# Editing a nanobody against a Chamaesiphon translational repressor

The target is the cytotoxic translational repressor of a toxin-antitoxin stability system from Chamaesiphon.

Target sequence: MQDRIPPIKIYESTSYKKELRKLNKRYRSIERDIKPLIEQLEAGETPGDRIVGNEYPVYKVRVPNSDTRKGKSSGYRVIYYMITLEAVLLTTIYAKSDRGNISNKEVEDIIGEYELEIDDLRENLSERETETIGTDSENIDTLS

Starting nanobody, numbered sequentially along the chain: EVQLVESGGGLVQAGGSLRLSCVASGIDILYYTMAWYRQPPGNERDWVATILGDNIDYADSVKGRFTVSRDNAKNTLYLQMNSLEPEDTATYYCWDRFHRIWGQGTLVTVSS

Modelled complex:
């Protein structure tokens, strides 16, 4: 756990929001069940397994479903994408009982849609970087 | 302004090694997804490797032969290329995914 770093920003894709709403109608504890994952991500941890073989830092993580009697291995799967080291996109979520897996292509398609939306995020974060760099430019120039 | 400058390309015989560097300014590369791509002559750019923080992934075609590393003090990304093959001939580019900034590229030619 990293101390003294800024809070990690957690963003939600359109697909994630839609799927979460569907699941929430069936599983009332889903947001409570996901909360430990959010806390891990906010602490800078990257739980789960990296989905390998593509250019995106994407992970798949299991989240227990406390509303079902089937045990933890049948819980939720959350896909998340590391936009930066300090910014995470919750890409999508599904219940293992609804589908066995999600293809790399489906994940890449969702990220591709988000990449089109990310221009506003880049602009906002670049404005913050410019403000920070502008304030610290004298120090940065000295180091270089 | 974010700038990426690659170097270290050149001519090398098959089986040889080269180390490429990408020196960045205007950002701290630890915090952004950085990648190596390559463009073989007459072809499109192909993904080679991605690094974010301590996590690194490689294209299947280079696994076990190429290694990415980063020197945070020098704000420099490296690509160590071993066991080079003629198919590795390409212009190699450093890429900052978040800012969508490419370096100018450095040419690697692997002779048989």

The structures and binding outcomes described here all come from computation, not measurement.

## Round 1: L52V/R100K

Binder L52 in CDR2 rests against target P57, M82, T84 and L85, while R100 in CDR3 forms salt bridges with target E115 and D119. What does L52V/R100K do?

Predicted binding is weaker, so the starting design remains the running best. Lysine keeps both salt bridges but loses a hydrogen bond to the E115 backbone. The shorter valine reaches only P57 and L85, and either loss could matter.

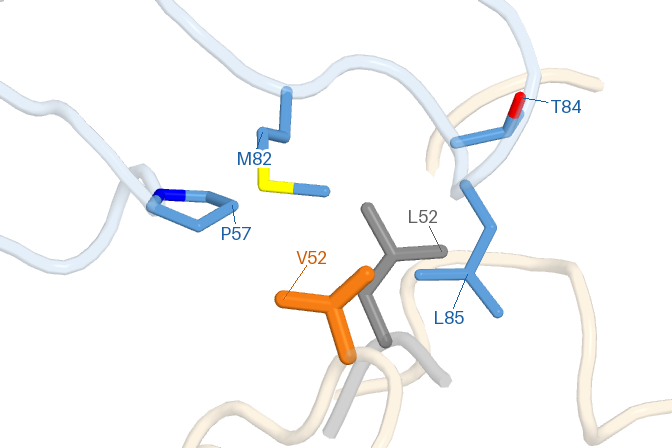
L52V beside target P57, M82, T84 and L85, with the old side chain gray, the new one orange and target residues blue. In every panel, a dashed line is a polar contact in that particular model; the description keeps to bonds found in a majority of the models.

## Round 2: Y31L/L52T

Binder Y31 in CDR1 touches target L85 and E86 and shares a backbone hydrogen bond with L85, which binder L52 also touches. How does Y31L/L52T fare?

Predicted binding is much weaker, and the pair is dropped. No reliable complex emerges, though a small, polar threonine plausibly covers the largely nonpolar patch less well than leucine.

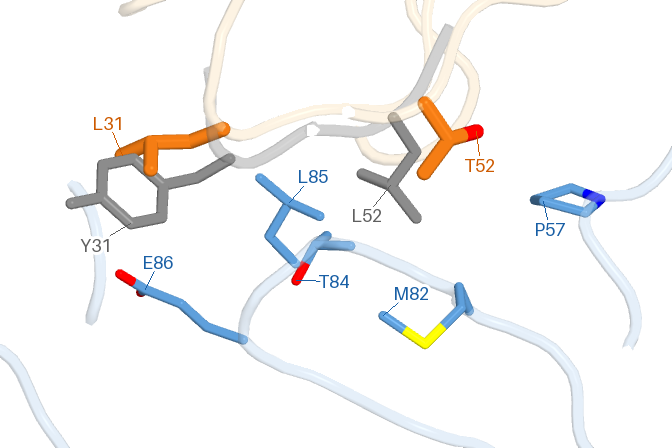
Y31L/L52T with target P57, M82, T84, L85 and E86.

## Round 3: N55T/R100N

Binder N55 in CDR2 hydrogen-bonds to target Y59, and binder R100 pairs with the acidic target helix. What follows from N55T/R100N?

The design is set aside with far weaker predicted binding. Its placement is uncertain, but neutral asparagine cannot form the old salt bridges, which may contribute.

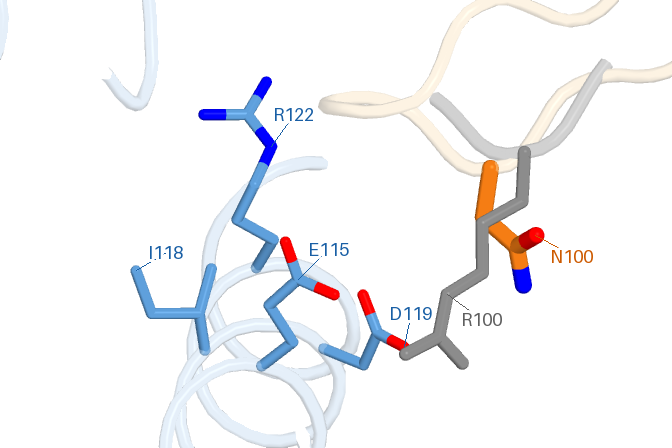
R100N near target E115, D119 and R122.

## Round 4: G26F/G53N

Binder G26 in CDR1 has no lasting target contact, and binder G53 in CDR2 only grazes target L85. What happens with G26F/G53N?

Predicted binding weakens, and both glycines stay. F26 finds no steady partner, while N53 settles against L85 and binder L30 loses its contact there. The asparagine may simply displace a useful neighbor.

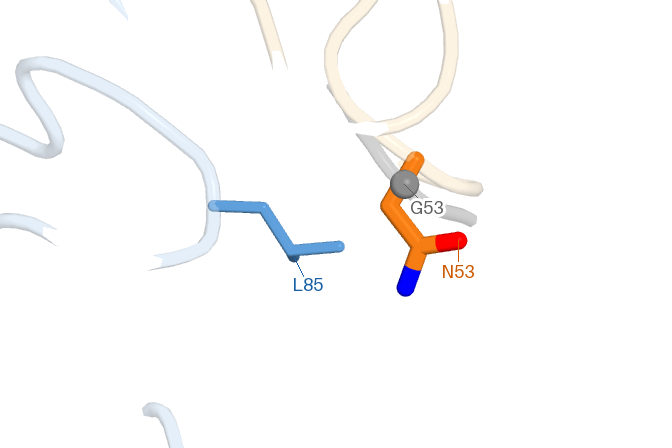
G53N beside target L85.

## Round 5: F98M/R100Y

In CDR3, F98 lies against target I83, T84, R122 and L125, and R100 pairs with target E115 and D119. What is the effect of F98M/R100Y?

Much weaker predicted binding rules out the pair. With no dependable structure, the loss of the ring at 98 and of the charge at 100 both remain possible causes.

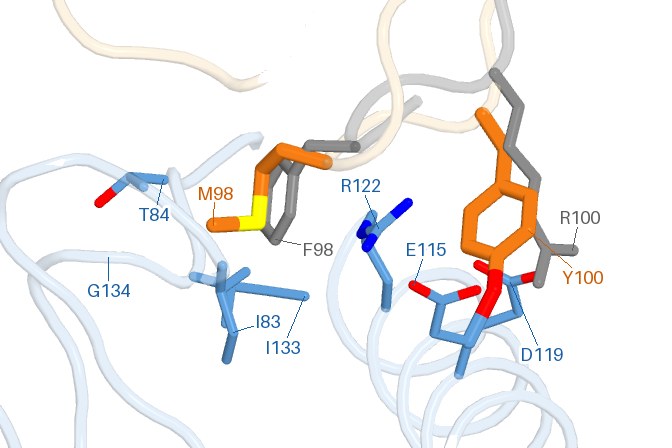
F98M/R100Y with target I83, T84, E115, D119 and R122.

## Round 6: L30Y/R100K

Binder L30 in CDR1 touches target L85, and binder R100 sits near positive target R122 as well as its acidic partners. How does L30Y/R100K compare?

Predicted binding is stronger, and this becomes the running best. Y30 still meets L85, while K100 keeps only the D119 salt bridge and remains near R122. The broad ring may cover L85 better, but neither edit is tested alone.

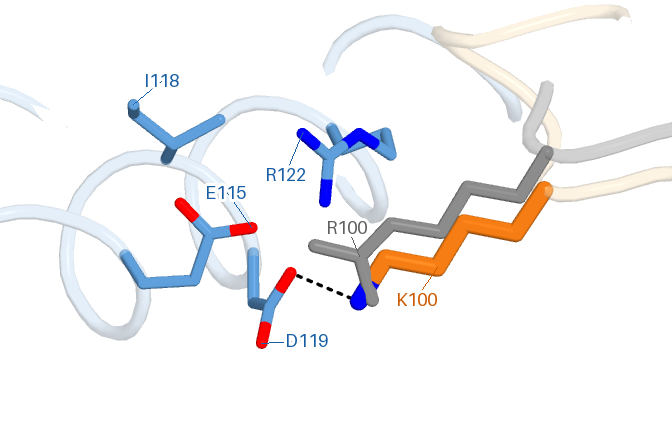
R100K near target E115, D119 and R122.

## Round 7: D28N/T33V

In CDR1, D28 has no steady partner and T33 rests on target P57. What does D28N/T33V bring?

The pair strengthens predicted binding and joins L30Y/R100K in the running best. N28 still lacks a partner, and V33 stays on P57. Binder R97 gains a hydrogen bond to target Y56 and a salt bridge to target E115, while binder N55 lets go of target Y59.

Valine resembles threonine in shape but lacks its hydroxyl, which may suit the nonpolar proline. Removing a negative charge against an acidic site could also help.

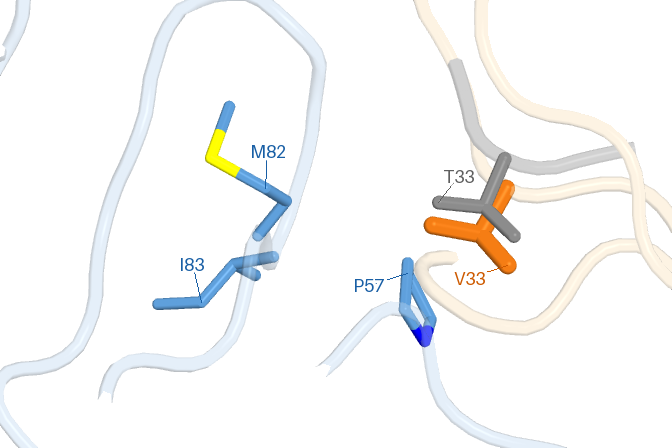
T33V with target P57, M82 and I83.

## Round 8: V33M/D57V

Binder V33 touches target P57, while D57 in CDR2 touches target V52 and hydrogen-bonds to the backbone of target G53. Where does V33M/D57V lead?

Predicted binding is far weaker than for the running best, which stands. The nanobody shifts, with M33 reaching target Y56, P57 and Y81, and V57 meeting target R50. Framework W47 loses target G53. Extra bulk at 33 or the missing hydrogen bond at 57 may unseat the binder.

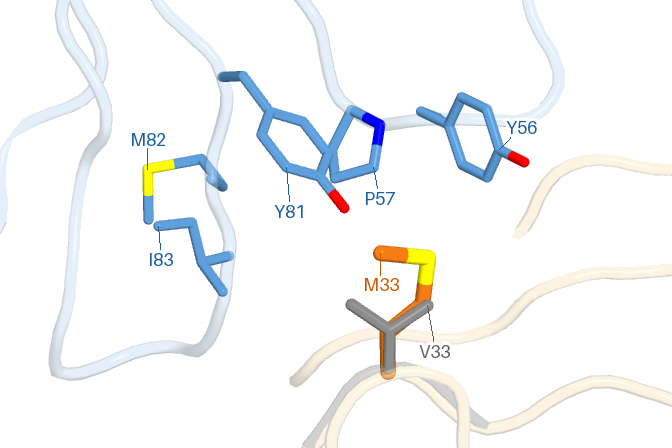
V33M near target Y56, P57 and Y81, with the old binder overlaid on the new pose.

## Round 9: Y30H/Y32L

Binder Y30 and Y32 in CDR1 lean on target L85 and T84, respectively. What comes of Y30H/Y32L?

Both tyrosines stay, as the pair makes predicted binding much weaker. H30 still touches L85, but L32 hardly reaches T84, suggesting that smaller side chains cover this surface poorly.

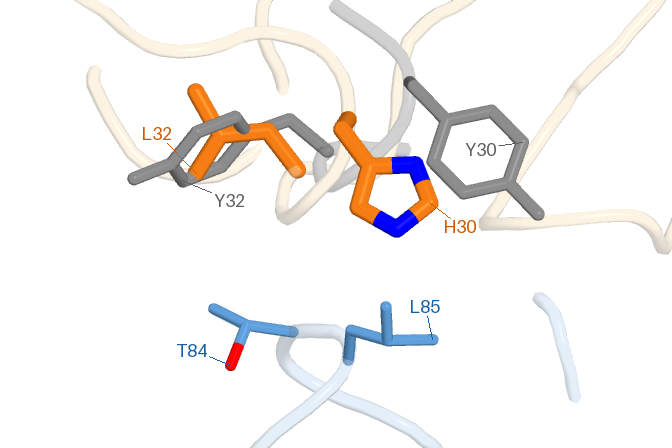
Y30H/Y32L beside target T84 and L85.

## Round 10: G53W/D57W

Binder G53 brushes target L85, and binder D57 holds the target loop at V52 and G53. What does G53W/D57W do?

Predicted binding weakens greatly, and neither edit is kept. No clear docking arrangement appears, perhaps because two bulky rings cannot fit.

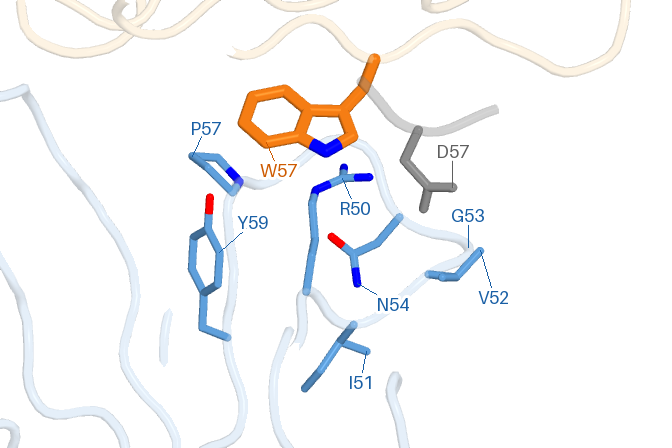
D57W with target R50, V52, G53 and Y59.

## Round 11: V33F/N55Q

In the running best, binder V33 meets target P57 and binder N55 hydrogen-bonds to target R50. How does V33F/N55Q fare?

It gives much weaker predicted binding and is discarded. F33 adds contacts with target Y56 and Y81, Q55 only skims target R50 and Y59, and binder D57 gains a salt bridge to R50. Crowding at 33 or the lost hydrogen bond may outweigh the additions.

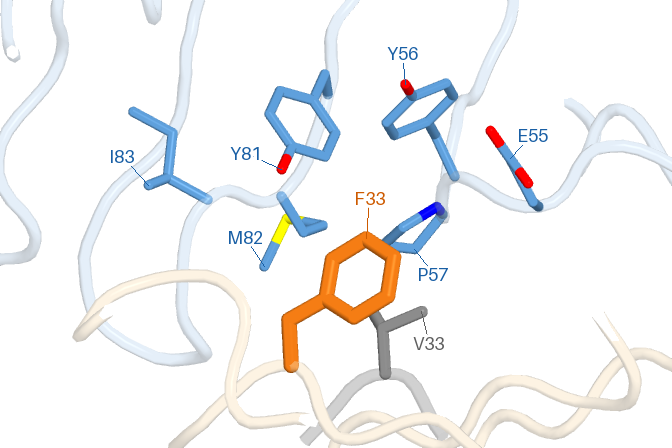
V33F among target Y56, P57 and Y81.

## Round 12: Y31N/V33I

Binder Y31 covers target L85 and E86, and binder V33 sits on target P57. What happens with Y31N/V33I?

Predicted binding is weaker, leaving the running best in place. I33 extends to target Y81 and I83. N31 keeps the backbone hydrogen bond and adds another to L85, but no longer packs against it, a possible cost of losing the ring.

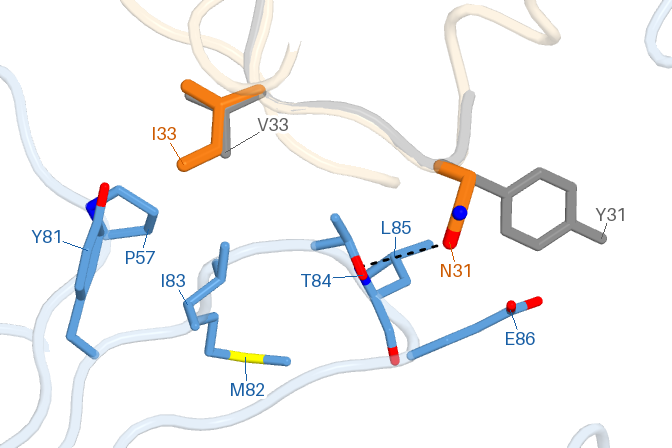
Y31N/V33I near target P57, Y81, I83, L85 and E86, with the old binder overlaid on the new pose.

## Round 13: Y31R/D57N

Binder Y31 lies against acidic target E86, and binder D57 bonds to the backbone of target G53. What follows from Y31R/D57N?

Far weaker predicted binding excludes this pair. R31 forms salt bridges with target E86 and E129, but the nanobody moves and N57 trades its loop contacts for target R50. Binder R97 and K100 lose their bonds to target Y56 and D119. The new charge pairs apparently cannot offset these losses.

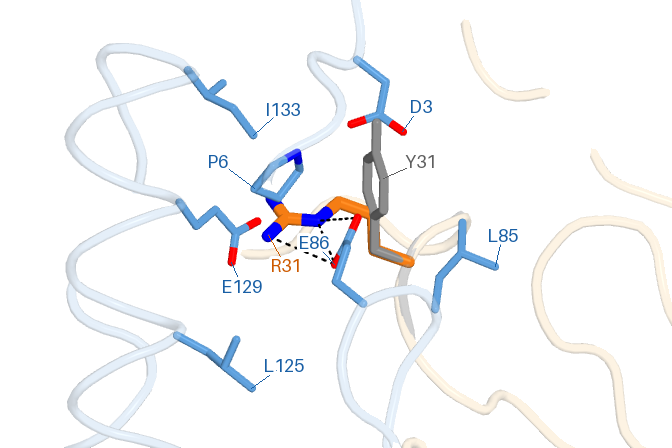
Y31R near target L85, E86 and E129, with the old binder overlaid on the new pose.

## Round 14: Y30R/N55P

Binder Y30 rests on target L85, and binder N55 bonds to target R50. What is the effect of Y30R/N55P?

Predicted binding becomes much weaker, so the pair is dropped. R30 scarcely meets L85, and P55 bonds to R50 through its backbone. Binder W47 and L52 lose target G53 and P57, respectively. Poorer coverage of L85 or a loop distorted by proline could be responsible.

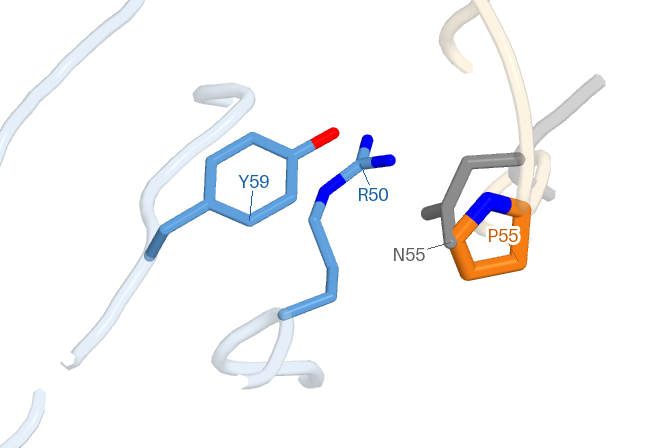
N55P beside target R50 and Y59.

## Round 15: Y30F/V33I

Binder Y30 and V33 contact target L85 and P57, respectively. How does Y30F/V33I compare?

Predicted binding is essentially unchanged, and the running best stays. F30 keeps L85, I33 adds target Y81 and I83, and binder K100 loses its salt bridge to target D119. Unless effects cancel, the hydroxyl at 30 is dispensable and isoleucine is tolerated, pointing to Y31N as the likelier cost in round 12.

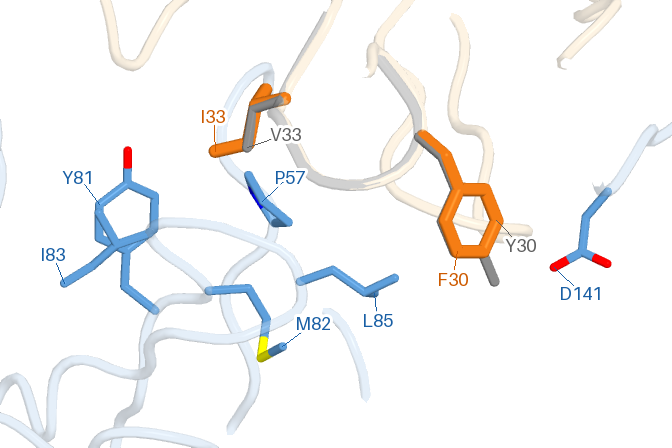
Y30F/V33I near target P57, Y81, I83 and L85, with the old binder overlaid on the new pose.

## Round 16: L52H/D57L

Binder L52 spans target P57, M82, T84 and L85, while binder D57 meets target V52 and G53. What does L52H/D57L bring?

Predicted binding is far weaker, and the edits are not kept. The complex cannot be modelled reliably. Polar histidine may suit the patch poorly, and a leucine side chain cannot hydrogen-bond as aspartate does.

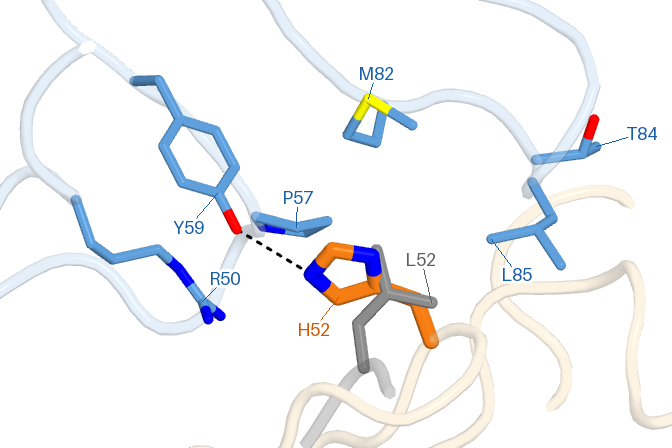
L52H with target P57, M82, T84 and L85.

## D28N/L30Y/T33V/R100K together

The overall best comes from round 7, with much stronger predicted binding than the start and a confidently modelled interface.

Final sequence: EVQLVESGGGLVQAGGSLRLSCVASGINIYYYVMAWYRQPPGNERDWVATILGDNIDYADSVKGRFTVSRDNAKNTLYLQMNSLEPEDTATYYCWDRFHKIWGQGTLVTVSS

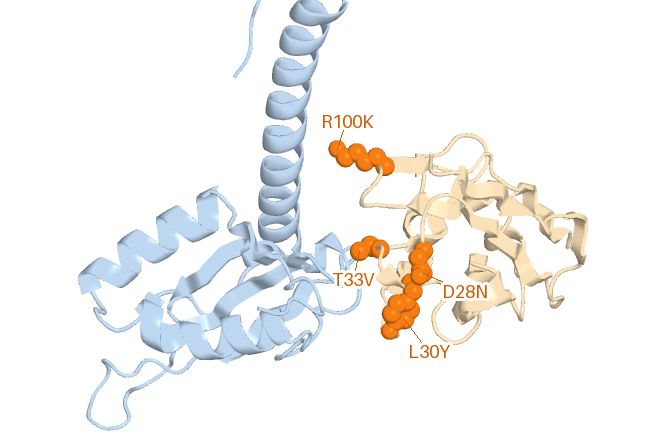
The final complex, with the target pale blue, the binder pale orange and side chains that differ from the start as orange spheres.

## What this target wants from a binder

Because edits come in pairs, preferences at single positions are inferences. The predictions favor aromatic rings at binder positions 30 to 32 against target T84, L85 and E86. They also favor compact valine or isoleucine at binder 33 and leucine at 52 around target P57, with binder F98 retained against target I83 and T84.

Polar contacts surround this patch. Favored designs keep binder D57 on the backbone of target G53, binder N55 near target R50, and positive side chains at 97 and 100 facing target E115 and D119. The unedited binder residues Y37, W47 and T50 hold the target loop around E55.

The predictions disfavor designs with methionine or phenylalanine at binder 33, a side chain at 53, a smaller or polar residue at 52, or a neutral one at 57 or 100. Added contacts seem to count for little when they disturb the existing fit.